# Exploring a minibinder's interface with NrdI

NrdI, here from Bacilli, is a flavoprotein that helps assemble the metal cofactor of class Ib ribonucleotide reductase.

Target sequence: MKIAYFSVTGQTRRFIKKLALPADEVYEIDPTGTFKEFDEPFVLITPTYEDNITEPVRDFLDTGANATYLKGIVGTGNRNFAQLFIFTARDLARDYQVPIIYAFEFNGTPKDVTNFKKAVKKLESQND

Starting 64-residue minibinder: NPFRSPREREYFEQYLPIMRELRQAIRSDEDGDAEKYARNFAWLYRVFRRRFGAAADRAIARLQ

Predicted starting complex, target first:
């Protein structure tokens, strides 16, 4: 499963580095560049910020056929926001009609790495 | 949703911690990604100015 991610301050990127995946398995959304057009299934990892800051994520998903290849969303955030935890991911999951498959805080723990990999494997088995 | 409150002050204040963190990441360069953080800083500054105009410039001028 390919992974697309957005990282403003590097927290999400640090989580990606912990996954130790080949470079061709991951794609960082660059808010200043052009967006990759996926032609195979992927999951999105997104931090949680107000809509103007996360706008590049929506622009990416609206590029080419990316919305049709999106299979699940992972949200990162801060649990101190209680019911607002990972609201960016929740809003995207609603708007793009895909499940939230996992959530974690900041750059994630070793347990988050393990649980993220399990969530992706579960998602892959459901799409077969 | 307090992050989506119509209170412009709360939205304005969300930008400063993010911009400060980016500046620190550029200076430390611990990840080897300083150029990417510099591009993100410039991009987010444009977003901030688009929303808040000259008030964004004044806030960034005070940023440590």
């Amino acid at each position: 499963m390919k992974i697309a991610y957005f990282s403003v301050t590097g927290q999400t990127r640090r989580f990606i580095k912990k996954l130790a995946l080949p470079a061709d398995e991951v794609y960082e959304i660059d808010p200043t560049g052009t967006f990759k057009e996926f032609d195979e299934p992927f999951v999105l990892i997104t931090p949680t910020y107000e809509d103007n800051i996360t706008e590049p994520v929506r622009d990416f998903l609206d590029t080419g056929a990316n919305a049709t290849y999106l299979k699940g969303i992972v949200g990162t955030g801060n649990r101190n926001f209680a019911q607002l935890f990972i609201f960016t991911a929740r809003d995207l999951a609603r708007d793009y009609q895909v499940p939230i498959i996992y959530a974690f805080e900041f750059n994630g723990t070793p347990k988050d790495v393990t649980n993220f990999k399990k969530a992706v494997k579960k998602l892959e088995s459901q799409n077969d | 949703n307090p992050f989506r409150s119509p209170r412009e002050r709360e939205y304005f204040e969300q930008y400063l911690p993010i911009m400060r963190e980016l500046r620190q990441a550029i200076r430390s360069d611990e990840d080897g990604d300083a150029e990417k953080y510099a591009r993100n800083f410039a991009w987010l500054y444009r977003v901030f100015r688009r929303r808040f105009g000259a008030a964004a410039d004044r806030a960034i001028a005070r940023l440590q």

The site on the target combines nonpolar side chains (F6, V8, P31, I53, P56) with polar and charged ones, including T9, R13, E28, D30 and E50. Below, residues belong to the binder unless labelled as the target's.

All structures and changes in binding are computed, not measured. Each mutant is built from and compared with the parent sequence, the best design so far.

## 1. Y15H

The predicted verdict on Y15H is steady binding. In helix 1, Y15 hydrogen-bonds to target E50 and rests against target E50 and I53, whereas histidine only grazes the isoleucine. New hydrogen bonds from N40 and W43 may compensate. The parent stays.

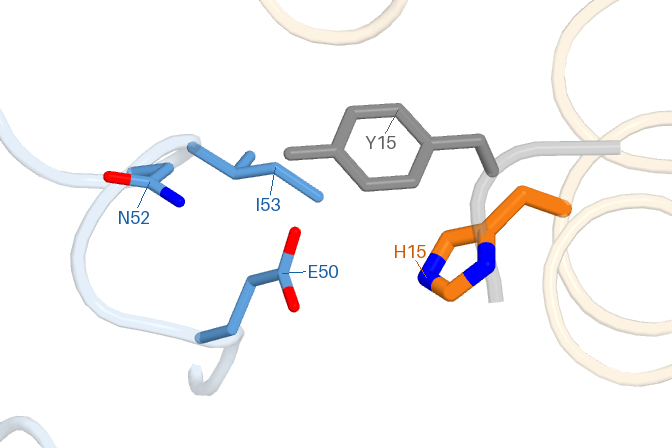
Y15H beside target E50, N52 and I53, with the old side chain gray, the new one orange and target residues blue. In every panel, a dashed line is a polar contact in that particular model; a bond that most other predictions lack is treated as absent in the text.

## 2. E21Y, R50P

This mutant loses much of its predicted affinity and is dropped. In the parent, E21 hydrogen-bonds to target T9 and R50 pairs with target E55. The mutant cannot be placed reliably, so its contacts are unknown. Proline may disrupt helix 2, but neither substitution is tested alone.

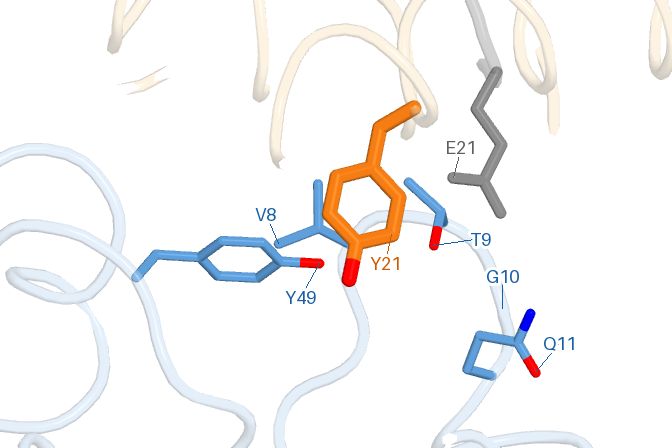
E21Y overlaid on the parent's pose, near target V8, T9 and Y49.

## 3. P17G, A34R

Relative to the parent sequence, this pair is predicted to bind better. Neither position 17 in helix 1 nor 34 in helix 2 touches the target consistently, before or after. Q14 gains contact with target Y49 while other contacts disappear, leaving the improvement unexplained. Both substitutions carry forward.

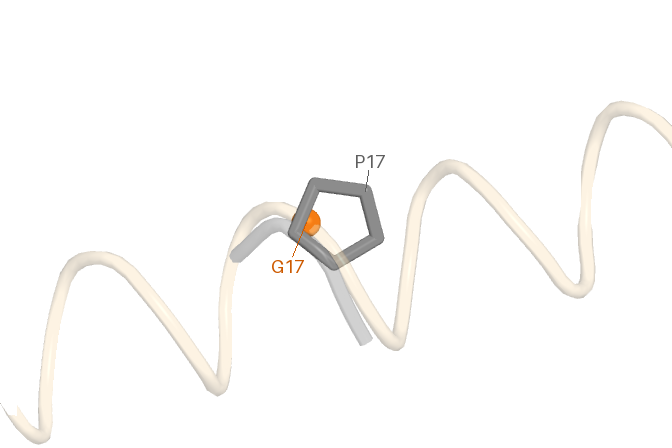
P17G, with no target residue close enough to draw.

## 4. F3Y, Y11N, W43I, V47N

Should these substitutions be made, recognition is expected to deteriorate sharply. W43 in helix 2 spans target V8, P31, T32, I53 and P56, and isoleucine keeps none of those contacts. N11 lets go of target E50, N47 only brushes target N52 and I53, and position 3 remains unengaged. The pose also shifts. Losing the broad tryptophan ring is a plausible cause, though not isolated. The parent stays.

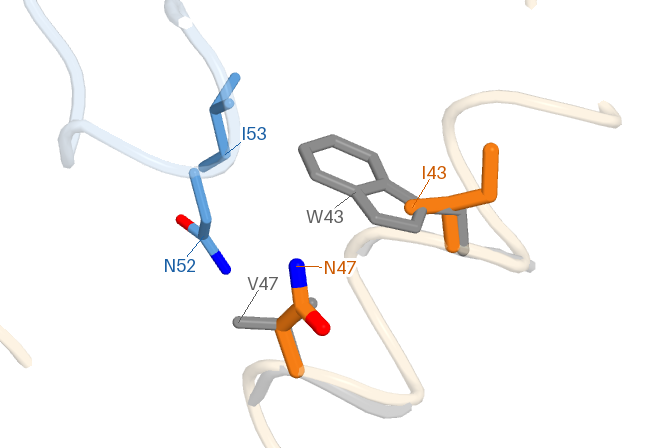
W43I and V47N near target N52 and I53, with the old binder overlaid on the new pose.

## 5. F3N, L22K, Y37R, R39L

The prediction here is greatly reduced binding. Y37 lies against target T9 and G10 and hydrogen-bonds to target R13; arginine does neither, perhaps repelled by the like charge. K22 trades packing against target V8 and T9 for a backbone hydrogen bond. L39 exchanges a salt bridge to target D30 for contact with target T32, and N3 stays unengaged. None is kept.

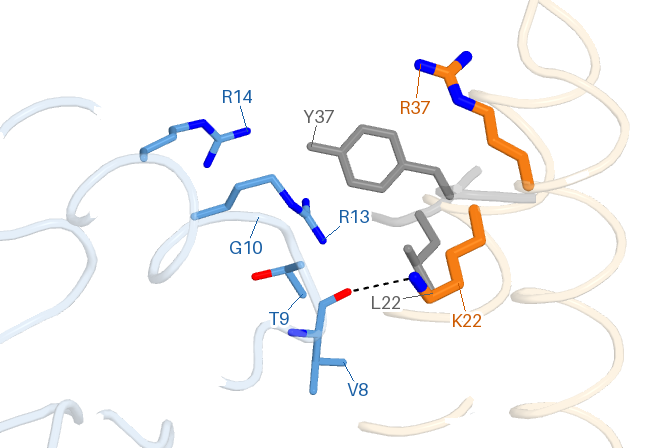
Y37R and L22K near target V8, T9, G10 and R13.

## 6. N40Y

For N40Y, modelled affinity improves. The asparagine in helix 2 hydrogen-bonds to the backbone of target V8. Tyrosine instead settles against target V8, D30 and P31 and hydrogen-bonds to target E28. A ring with a polar tip seems to suit this mixed surface, covering nonpolar atoms while reaching a carboxylate. Y40 joins the parent sequence.

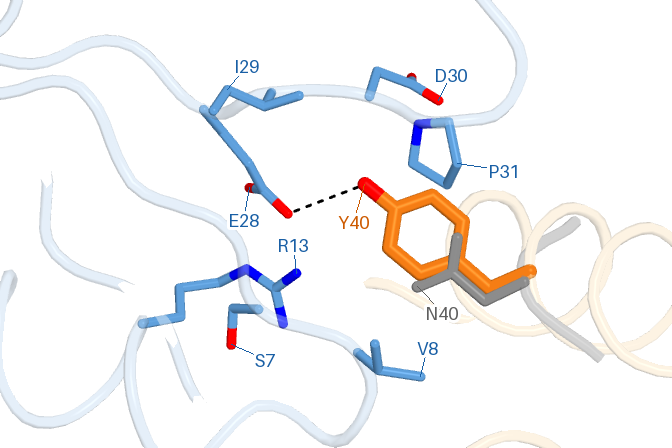
N40Y among target V8, E28, D30 and P31.

## 7. Y15H

On this parent, the computed verdict on Y15H is weaker binding. Histidine keeps contact with target I53 but loses both packing and hydrogen bonding with target E50. The same substitution is neutral in mutant 1, so its cost apparently depends on the surrounding interface. Y15 stays.

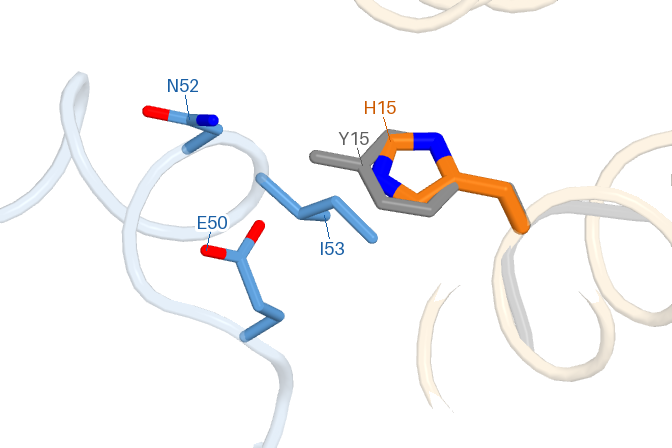
Y15H beside target E50, N52 and I53.

## 8. Y11A, E21D, L22M, L44F

This mutant loses predicted affinity. D21, M22 and F44 retain their respective partners, target T9, V8 and I53, but A11 scarcely reaches target E50. Elsewhere, Q14 releases target Y49 and E50, and Y40 leaves target V8. These indirect losses may contribute. The parent stays.

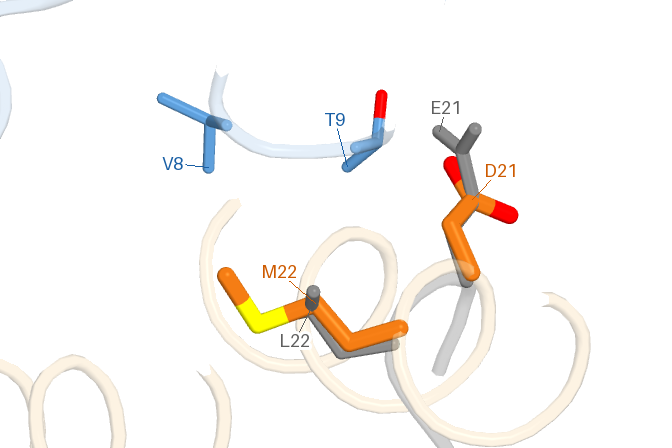
L22M and E21D beside target V8 and T9.

## 9. E21D, D33T, Y37Q, R51I

Compared with the parent, this mutant is expected to bind far worse. Q37 loses tyrosine's contacts with target T9 and R13, and I51 swaps a salt bridge to target E50 for contact with target N52. D21 still meets target T9, while T33 gives up only a marginal contact. As in mutant 5, removing the ring at 37 is a suspect. None is kept.

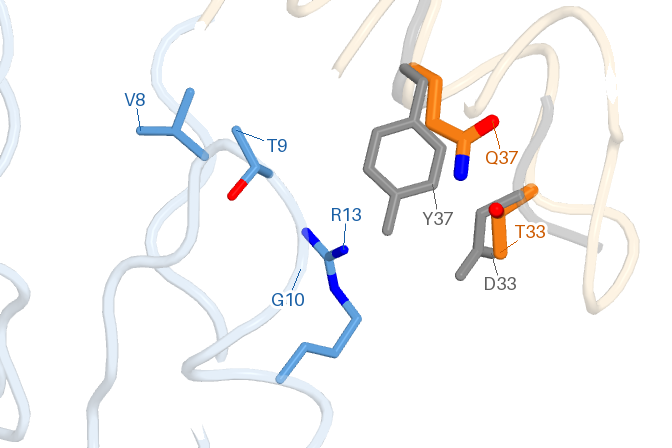
Y37Q and D33T near target T9, G10 and R13.

## 10. Y15K, D33W, W43K, R50N

With these substitutions, predicted recognition deteriorates severely, and no dependable pose emerges. D33 and R50 have only glancing contacts in the parent, but Y15 and W43 both cover target I53. Charged, flexible lysines are probably poor replacements for rings on this nonpolar surface. The parent stays.

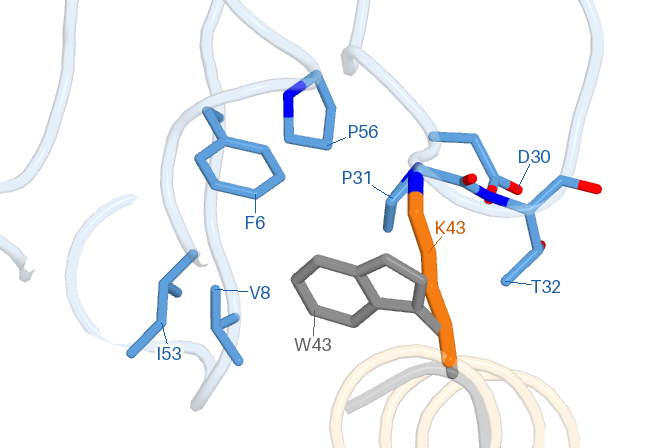
W43K overlaid on the parent's pose, near target F6, V8, P31, I53 and P56.

## 11. I18M, K36E, Y37F, R50G

The predicted call is little change in binding. M18 adds target V8 and I53 to its contacts. E36 reverses lysine's relationships, pairing with target R13 while facing the like charge of target E28. G50 sheds a faint contact. F37 loses the hydrogen bond but lies against target T9, G10 and R13, suggesting that the ring matters more than its hydroxyl, although gains and losses could be cancelling. The parent stays.

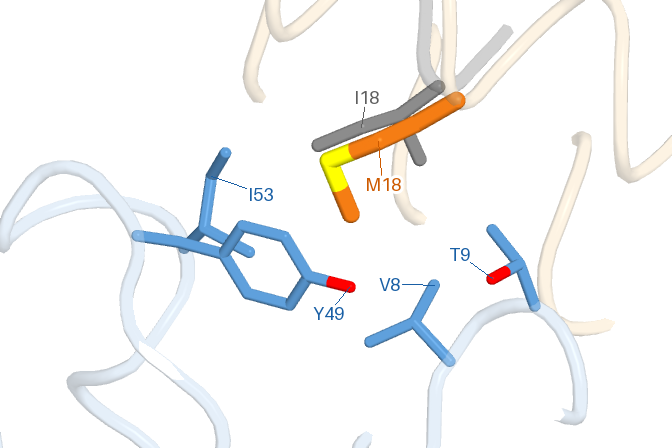
I18M among target V8, T9, Y49 and I53.

## 12. Y15Q, E21Q, L22F, L44P

For this mutant, computed affinity declines steeply. The original residues touch target E50, I53, T9 and V8, but the new arrangement is too uncertain to interpret. Proline lacks the backbone hydrogen that a helix needs and may distort helix 2 beside W43. Losing Y15 could add to the damage. None is kept.

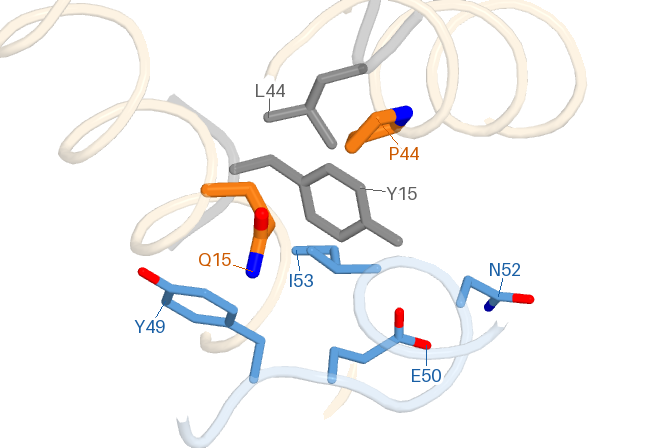
Y15Q and L44P overlaid on the parent's pose, near target Y49, E50, N52 and I53.

## 13. P2L, R7K, Y11D, K36R

The modelled verdict is improved binding. R36 keeps lysine's salt bridge to target E28 and adds packing against target R13 and E28. Arginine's flat end group can stack against another arginine, which may offset their repulsion. D11 still touches target E50, now with a like charge, while L2 and K7 make no lasting contact. No substitution can take sole credit, and all four carry forward.

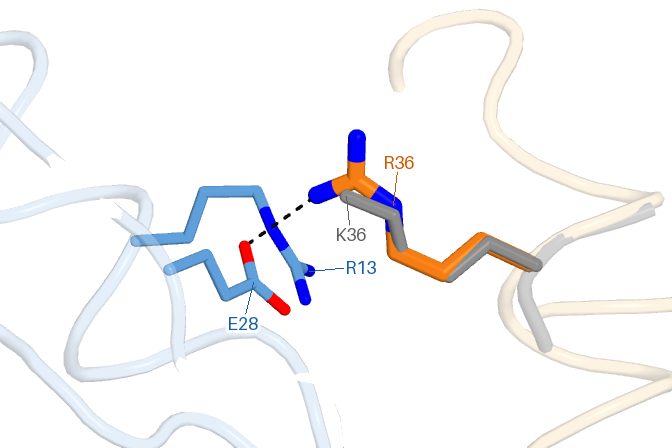
K36R beside target R13 and E28.

## 14. L2P, R36K, L44F, R62A

This mutant is predicted to lose affinity. K36 holds target E28 but no longer packs against target R13. F44 still meets target I53, yet W43 loses that contact, perhaps through crowding. Positions 2 and 62 remain off the interface. Either R36K or L44F could be responsible, and the parent stays.

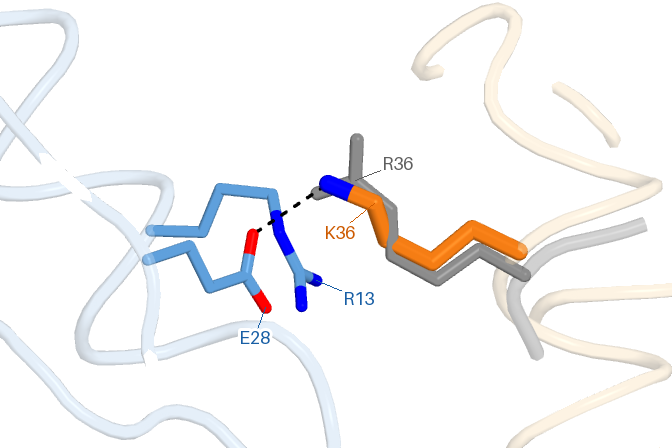
R36K beside target R13 and E28.

## 15. R50K

Relative to the parent, R50K is expected to bind about equally well. Neither side chain at this helix 2 position holds on to the target, and the charge is preserved. R50 stays.

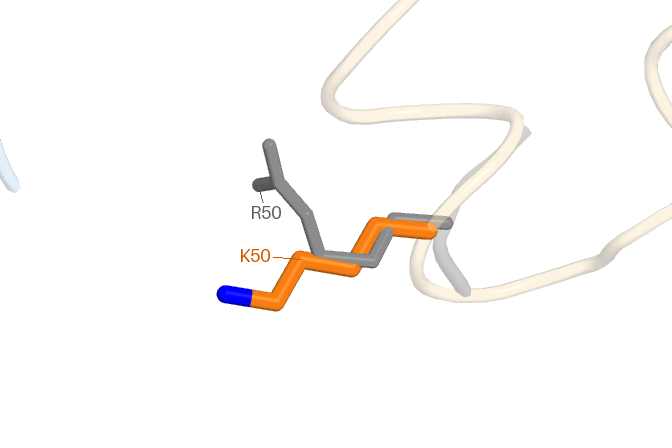
R50K, with no target residue close enough to draw.

## 16. R50K, R62A

Should both be made, predicted recognition continues essentially unaltered. Position 62 in helix 3, like position 50, has no persistent target contact before or after. This suggests R62A is not behind the result for mutant 14. The parent stays.

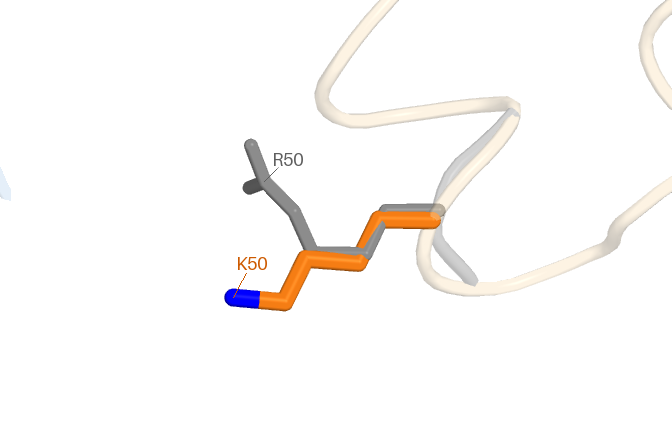
R50K in the double mutant, with no target residue near enough to show.

## The final design

Mutant 13 is the best overall, carrying P2L, R7K, Y11D, P17G, A34R, K36R and N40Y. It is predicted to bind far better than the start, with a confidently modelled interface.

Final sequence: NLFRSPKEREDFEQYLGIMRELRQAIRSDEDGDRERYARYFAWLYRVFRRRFGAAADRAIARLQ

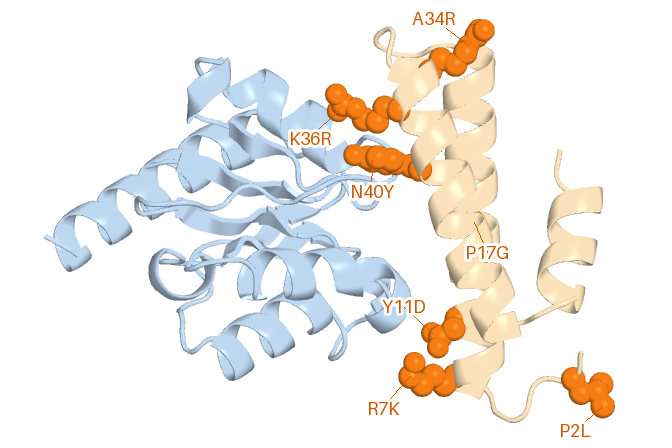
The final complex, with the target pale blue, the binder pale orange and side chains that differ from the start as orange spheres.

## What NrdI wants from a binder

The predictions favor aromatic side chains along helix 2: tryptophan at 43 across the target's nonpolar patch, tyrosine at 40 reaching target E28, and a ring at 37 over target T9 and G10. N40Y is the only improvement isolated by a single substitution.

Around these rings, the favored design pairs R36, R39 and R51 with target E28, D30 and E50, and D31 with target R14. Y15 adds packing and a hydrogen bond at target E50, while aliphatic I18, L22 and L44 meet target Y49, V8 and I53.

Positions 50 and 62 tolerate some change. Judging from combined substitutions, the predictions argue against proline in helix 2, nonaromatic residues at 37 or 43 and, more tentatively, phenylalanine at 44.